# Fitting a three-helix minibinder to the MGS-like domain of PurH

A lone phenylalanine sits in a loop at this binding site, in a surface that also carries several histidines, aliphatic side chains and charged groups. The target is the MGS-like domain of the bifunctional purine biosynthesis protein PurH from Burkholderia mallei, and the binder is a 64-residue miniprotein. All structures and changes in binding described here come from computation, not experiment.

Target sequence: MIKQALISVSDKTGIVDFAKALSALGVKLLSTGGTAKLLADAGLPVTEVADYTGFPEMLDGRVKTLHPKVHGGILARRDLPEHMQALEAHGIPTIDLLVVNLYPFVQTIAKDDCTLADAIENIDIGGPTMLRSAAKNHRDVTVVV

Starting binder: ESLDEFARRFAREMVRVFGEEDIGMSEDEMAEYVRRMLEEAKREGKYEEMMGPFKVLLMILESQ

A model of the two together, with the target as the first chain:
């Protein structure tokens, strides 16, 4: 069962409608940056990752998703009671759906302008680690790219 | 266990599980990051609220 989704996409096509469908099913929404603003402006109950973690921005916000609440929620095996009891004891909900839209890096890298620099600068340095965490726990975490 | 010892243990497990390349930090940089987060949490009166999640993730990483 999907209880909470983290949504962070560069291509925002269709994301509001998708997030509305998730919210209508009772799925809690976490998001960051421009995605979070877009969903909030559409009237969706979305939690900004910085508010979810309770920590002030560090390293210019580039490490927001490295927080133990994020990775604990992704990596915890739902079939292991000790993992689930530890999450509950510390108020860490699971993250069951990870919606990330990795912009085609090949097409972006081929450009010789500020767009390449912007694409690299906008990569959350925790993003690859989130995807690796979801891969390590693929039984419990669904990834939509 | 001191905060510094915990931060180093946590960083070691993060690097073992994910690799420095995926994290974007060396083990030493990760330990310093963790230490600073927890020290700031202590100054704000939120040390246990933040230390708890770090301990949970460390337990999960050690099971990997």
């Amino acid at each position: 069962m999907i209880k909470q989704a983290l949504i962070s996409v560069s291509d925002k096509t269709g994301i509001v409608d998708f997030a509305k469908a998730l919210s209508a099913l009772g799925v809690k929404l976490l998001s960051t940056g421009g995605t979070a603003k877009l969903l909030a402006d559409a009237g969706l109950p979305v939690t900004e990752v910085a508010d979810y973690t309770g920590f002030p921005e560090m390293l210019d916000g580039r490490v927001k998703t490295l927080h133990p609440k994020v990775h604990g929620g992704i990596l915890a095996r739902r079939d292991l009671p000790e993992h689930m009891q530890a999450l509950e004891a510390h108020g860490i909900p699971t993250i069951d759906l990870l919606v990330v839209n990795l912009y085609p890096f090949v097409q972006t890298i081929a450009k010789d302008d500020c767009t390449l620099a912007d694409a690299i600068e906008n990569i959350d340095i925790g993003g690859p680690t989130m995807l690796r965490s979801a891969a390590k726990n693929h039984r419990d975490v669904t990834v939509v790219v | 266990e001191s905060l510094d010892e915990f931060a180093r243990r946590f960083a070691r497990e993060m690097v073992r599980v994910f690799g420095e390349e995926d994290i974007g930090m060396s083990e030493d940089e990760m330990a310093e990051y963790v230490r600073r987060m927890l020290e700031e949490a202590k100054r704000e009166g939120k040390y246990e609220e933040m230390m708890g999640p770090f301990k949970v993730l460390l337990m999960i990483l050690e099971s990997q």

Each mutant is compared with the parent sequence, meaning the best design up to that point. Mutations are always in the binder.

## The first helix and its loop

What does Ile23→Val do in the loop after the binder's first helix? The starting design has no reliably modelled pose, so Ile23 has no known partners.

Prediction: Affinity is essentially unchanged, and the parent sequence keeps Ile23. Valine only grazes the target's Leu66 and Thr129, so one methyl group probably matters little here.

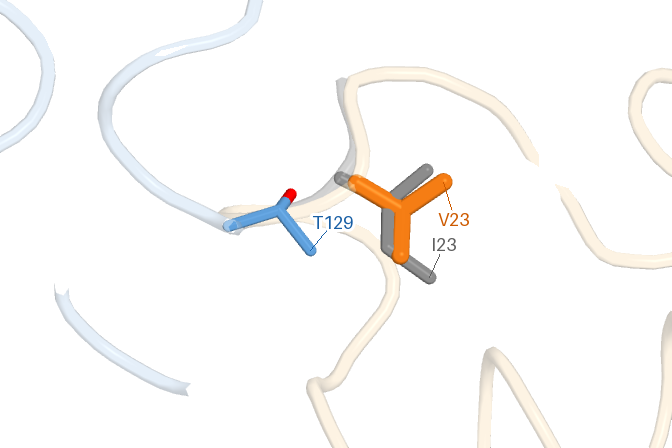
Ile23→Val beside the target's Thr129, with the old side chain in gray, the new one in orange and target residues in blue. Throughout, dashed lines are the polar contacts of just the one model drawn; the text goes by what most predictions agree on, which may be fewer bonds.

How does Phe18→Leu fare in the first helix? The contacts of Phe18 are likewise unknown.

Prediction: The modelled interaction gets stronger, and Leu18 is carried forward. It rests against the target's Arg132 and Ser133. A smaller, more flexible hydrophobic group may fit this helical surface more easily than a rigid ring.

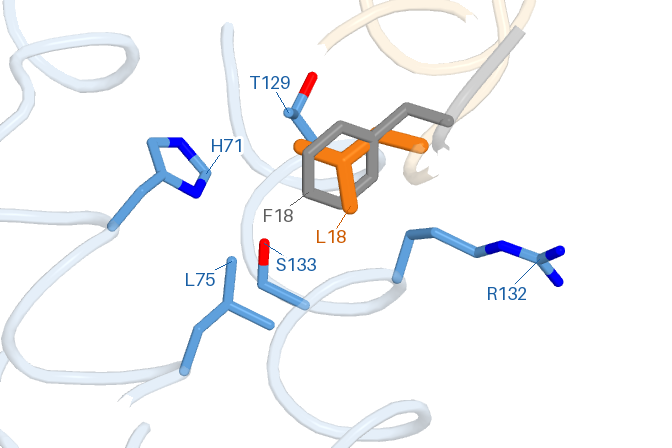
Phe18→Leu with the target's His71, Leu75, Thr129, Arg132 and Ser133.

What follows from Asp22→Ser? This loop aspartate lies against the target's Pro128 and Arg132 and forms a backbone hydrogen bond with Thr129.

Prediction: Predicted affinity rises, and Ser22 joins the parent sequence. Serine makes the same contacts, so they do not explain the gain. A small neutral group may be cheaper to shield from water than a carboxylate.

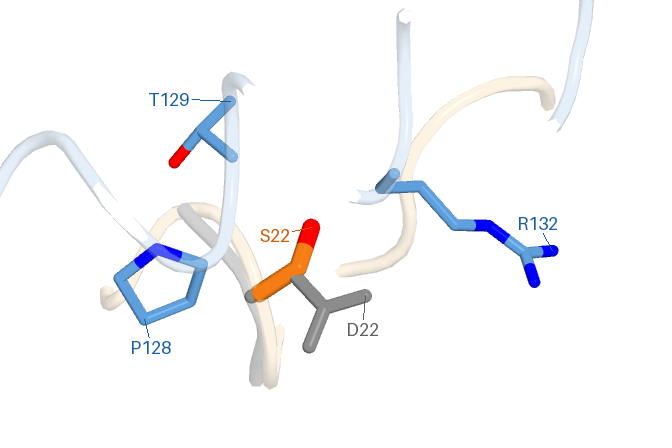
Asp22→Ser with the target's Pro128, Thr129 and Arg132.

## The second and third helices

What is the effect of Met59→Lys in the binder's third helix, where methionine leans on the target's His83?

Prediction: The mutation is predicted to diminish binding, so Met59 stays. Lysine touches the target's Glu82 instead of His83, and the binder's Ser22 loses contact with Pro128. Approaching an opposite charge apparently fails to repay the lost packing.

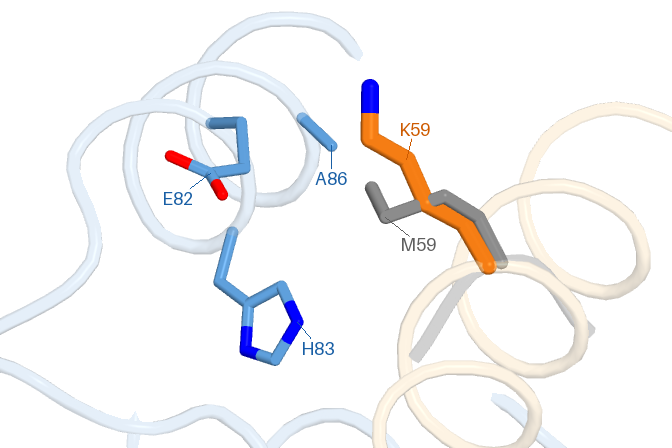
Met59→Lys with the target's Glu82, His83 and Ala86.

How do Tyr33→Leu and Gly52→Ala behave together? Tyr33, in the second helix, covers the target's Leu59 and Val63, while Gly52, in the third, just brushes His90.

Prediction: The modelled interface deteriorates, and neither mutation is kept. Leu33 holds on to Leu59 but no longer reaches Val63. Ala52 settles against His90, while the binder's neighbouring Pro53 loses the target's Ile92. Either shorter reach at 33 or crowding at 52 could be responsible, and this mutant cannot separate them.

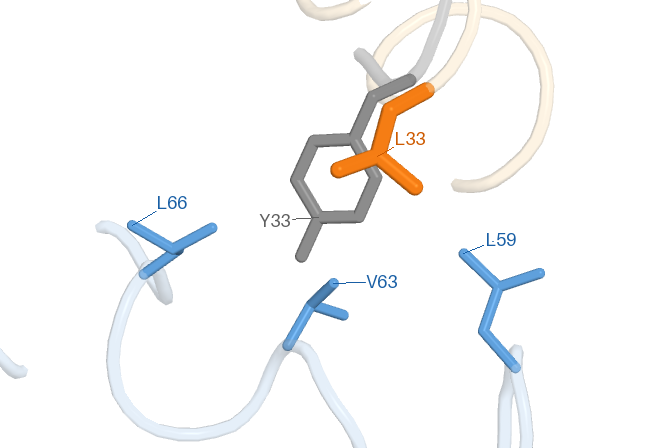
Tyr33→Leu with the target's Leu59, Val63 and Leu66.

What happens with Val56→Asn? This third-helix valine nestles among the target's Ala86, His90 and Ile92.

Prediction: Predicted affinity falls sharply, and Val56 remains. The mutant has no dependable pose. A polar amide probably gives up its hydrogen bonds to water without finding replacements in this largely nonpolar recess.

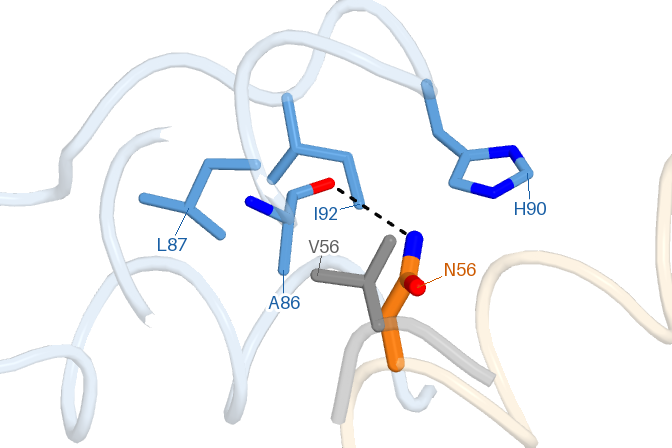
Val56→Asn with the target's Ala86, Leu87, His90 and Ile92.

And what of Val56→Glu, which replaces the same valine among Ala86, His90 and Ile92?

Prediction: This too is predicted to be very harmful and is discarded. Again no pose can be assigned with confidence. Glutamate is longer and charged, and the two results together suggest that the recess prefers a compact hydrophobic group.

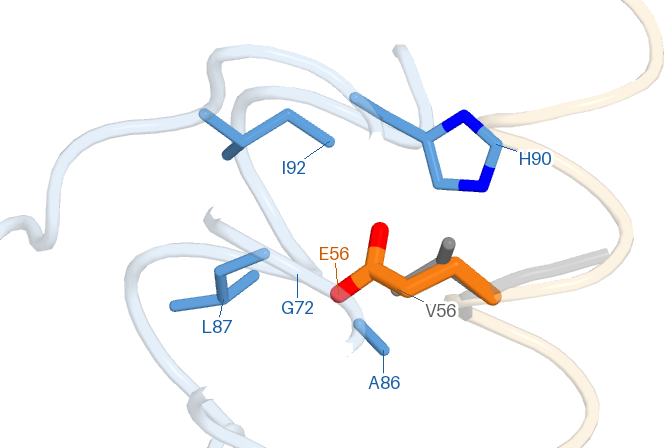
Val56→Glu with the target's Gly72, Ala86, Leu87, His90 and Ile92.

What does Ser63→Leu bring to the end of the binder's third helix, where serine forms a hydrogen bond with the target's His83?

Prediction: The modelled interaction gets much weaker, so the parent sequence retains Ser63. The mutant cannot be placed reliably on the target. Leucine's side chain cannot form hydrogen bonds, which suggests that His83 needs a polar partner here.

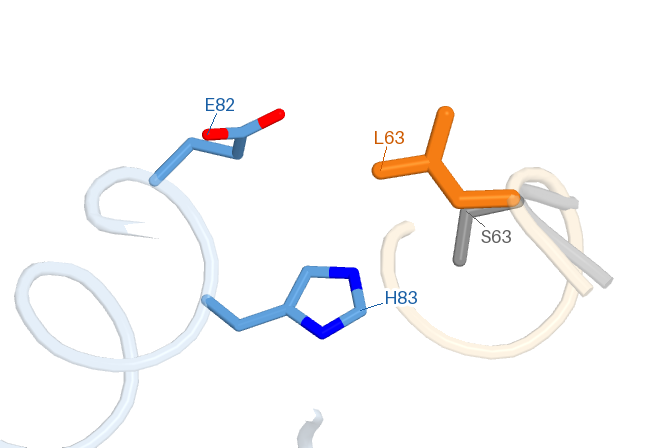
Ser63→Leu with the target's Glu82 and His83.

## Side chains across the helical face

How does the binder respond to Met14→Phe? This first-helix methionine has no consistent contact with the target.

Prediction: The mutation is predicted to boost binding, and Phe14 is adopted. Its ring lies against the target's His71 and Thr129. A broad, rigid side chain seems to fill space that the flexible methionine leaves unused.

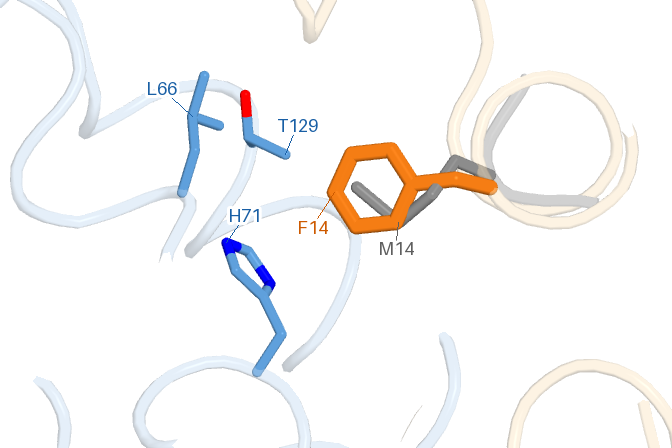
Met14→Phe with the target's Leu66, His71 and Thr129.

What comes of Met37→Thr in the second helix, where methionine touches the target's Phe55 and Met58?

Prediction: Predicted affinity falls, and Met37 is retained. Threonine still meets Phe55 but not Met58. It is probably too short to span this hydrophobic patch, and its branched shape is also less suited to a helix.

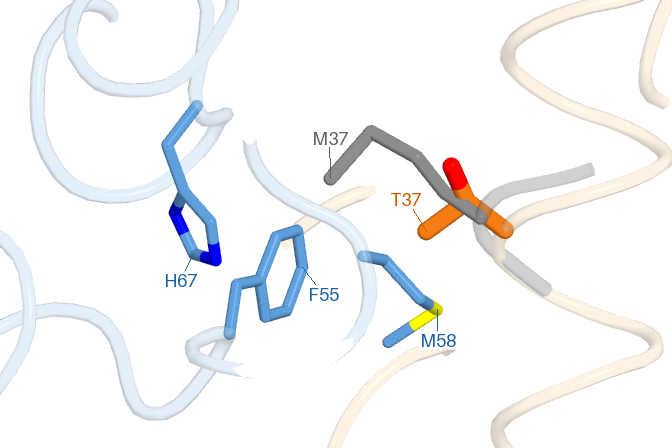
Met37→Thr with the target's Phe55, Met58 and His67.

What about Met59→Trp? In the current parent sequence, the binder's Met59 rests on the target's Glu82 and His83.

Prediction: The modelled interface deteriorates badly, so methionine stays. Tryptophan keeps both partners and adds Ala86, but the hydrogen bond between the binder's Ser63 and His83 disappears. The bulky ring may disturb that pairing. Both replacements at 59 alter how His83 is engaged, and extra contact need not mean a better fit.

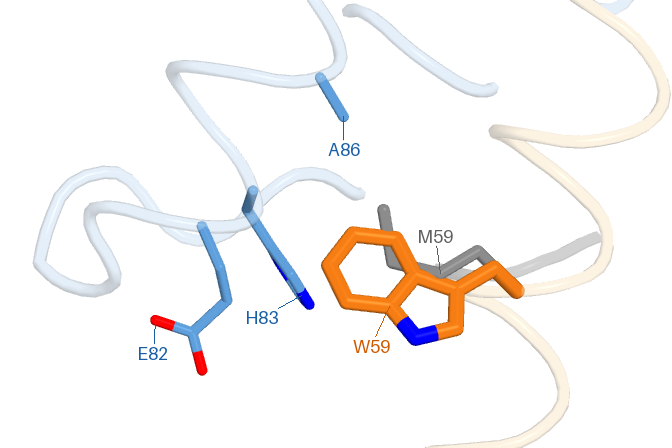
Met59→Trp with the target's Glu82, His83 and Ala86.

Where does Leu18→His lead? The first-helix leucine now sits against the target's Thr129, Arg132 and Ser133.

Prediction: Binding is predicted to diminish greatly, and Leu18 stays. Histidine keeps Thr129 and Arg132 and forms a hydrogen bond with Ser133. Elsewhere, the binder's Met25 gains the target's Val63, and Tyr33 gains Leu66 and a hydrogen bond to the Val63 backbone. However, Tyr33 loses the target's Leu59, and Ser22 loses Pro128. These mixed changes do not readily explain so large a drop. Since leucine also outperforms phenylalanine, the spot may suit an aliphatic group better than a ring.

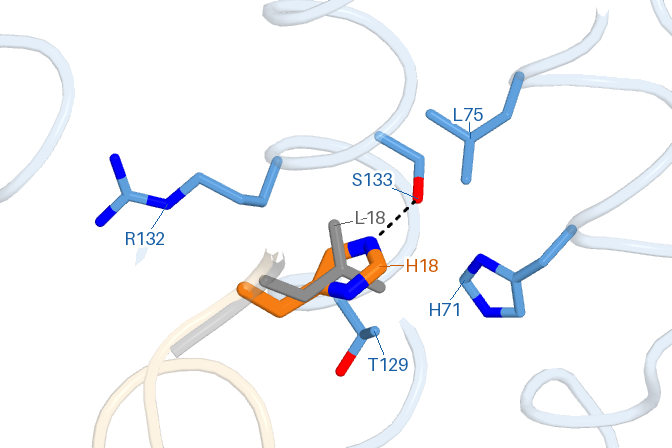
Leu18→His with the target's His71, Leu75, Thr129, Arg132 and Ser133.

## Around the target's Pro68, Pro128 and His83

What results from Pro53→Tyr in the third helix? The proline contacts the target's Pro68, Lys69 and Ile92.

Prediction: The mutation is predicted to be helpful, and Tyr53 enters the parent sequence. Tyrosine keeps all three partners and also reaches His67. Its ring probably covers more of this surface, and removing a proline may also steady the helix.

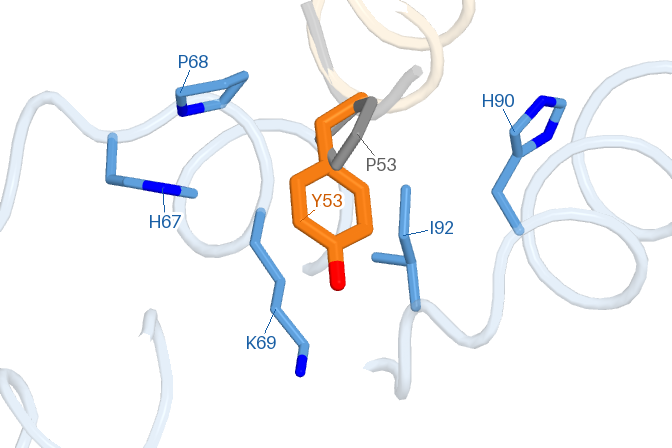
Pro53→Tyr with the target's His67, Pro68, Lys69, His90 and Ile92.

How does Tyr53→Trp compare, given that the tyrosine touches the target's His67, Pro68, Lys69 and Ile92?

Prediction: Predicted affinity falls steeply, and Tyr53 is kept. No trustworthy pose emerges for the mutant. The space appears to hold proline or a single aromatic ring, but not tryptophan's wider fused pair.

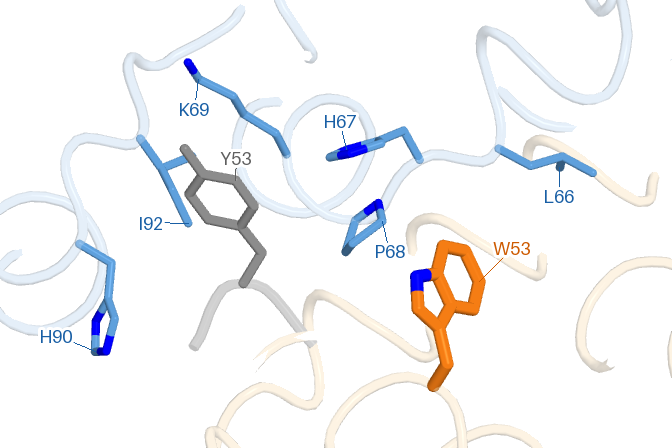
Tyr53→Trp overlaid on the parent's pose, with the target's Leu66, His67, Pro68, Lys69, His90 and Ile92.

What does Ser22→Asp, a return to the starting residue, do in this background? The loop serine touches the target's Pro128 and has a backbone hydrogen bond with Thr129.

Prediction: The modelled interaction becomes far weaker, so Ser22 remains. Aspartate makes no lasting target contact and the binder shifts, parting its Phe14 from the target's His71 and its Val17 from Lys136. Both comparisons at 22 favor serine. The wider gap now may mean that the binder, having gained Phe14 and Tyr53, accommodates the carboxylate less easily.

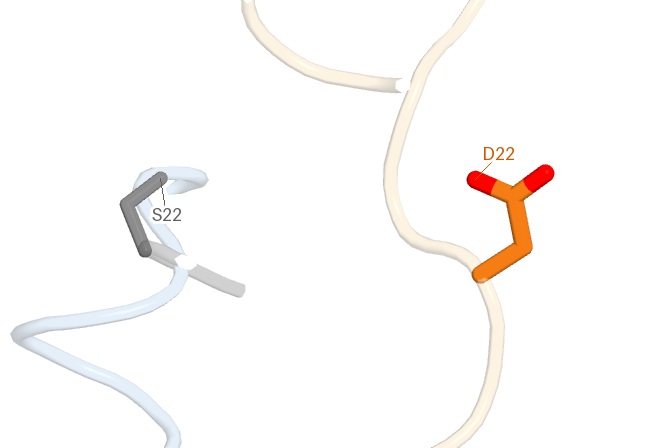
Ser22→Asp, with the parent binder laid onto the mutant's pose.

What do Met30→Phe and Ser63→Asp do as a pair? Met30, in the second helix, has no regular target partner, while Ser63 forms a hydrogen bond with the target's His83.

Prediction: The modelled interface improves, and both mutations are kept. Phe30 meets the target's Leu66, while Asp63 preserves the hydrogen bond and also presses against His83. New hydrophobic contact and a closer polar fit are both plausible causes, but neither mutation is tested alone.

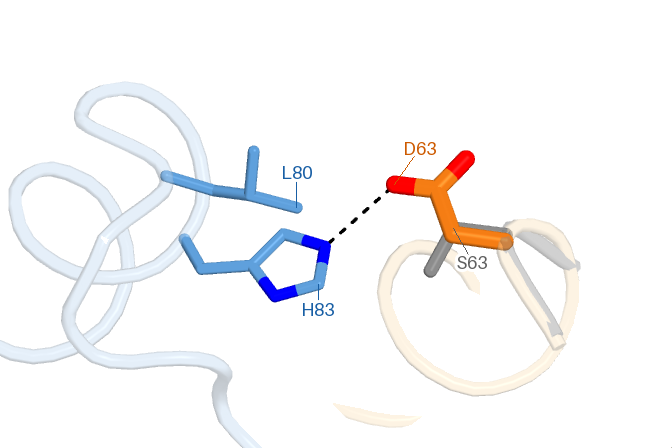
Ser63→Asp with the target's Leu80 and His83.

## The whole interface

The best design carries Met14→Phe, Phe18→Leu, Asp22→Ser, Met30→Phe, Pro53→Tyr and Ser63→Asp. Its predicted binding is far stronger than that of the starting binder, and its interface is modelled with confidence.

Final binder: ESLDEFARRFAREFVRVLGEESIGMSEDEFAEYVRRMLEEAKREGKYEEMMGYFKVLLMILEDQ

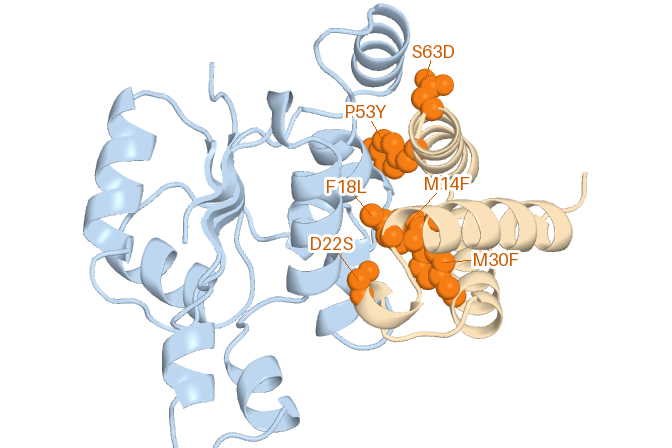
The final complex, with the target in pale blue, the binder in pale orange and side chains that differ from the start as orange spheres.

Along the binder's first helix and loop, the predictions favor an aromatic ring at 14 against the target's Leu66, His71 and Thr129, leucine at 18 against Arg132 and Ser133, and a small neutral serine at 22 beside Pro128. In the second helix, they favor a long hydrophobic side chain at 37 for the patch around the target's Met58. Tyr33 over the target's Leu59 and Val63, and Phe30 on Leu66, also belong to the favored design, though their support comes only from double mutants.

In the third helix, the predictions favor tyrosine at 53 over the target's His67 and Pro68, and a compact hydrophobic residue at 56 among Ala86, His90 and Ile92. The target's His83 is best served by methionine at 59 and a small hydrogen-bonding side chain at 63. The choices they disfavor are rings at 18, aspartate at 22, threonine at 37, tryptophan at 53 or 59, polar groups at 56, lysine at 59 and leucine at 63.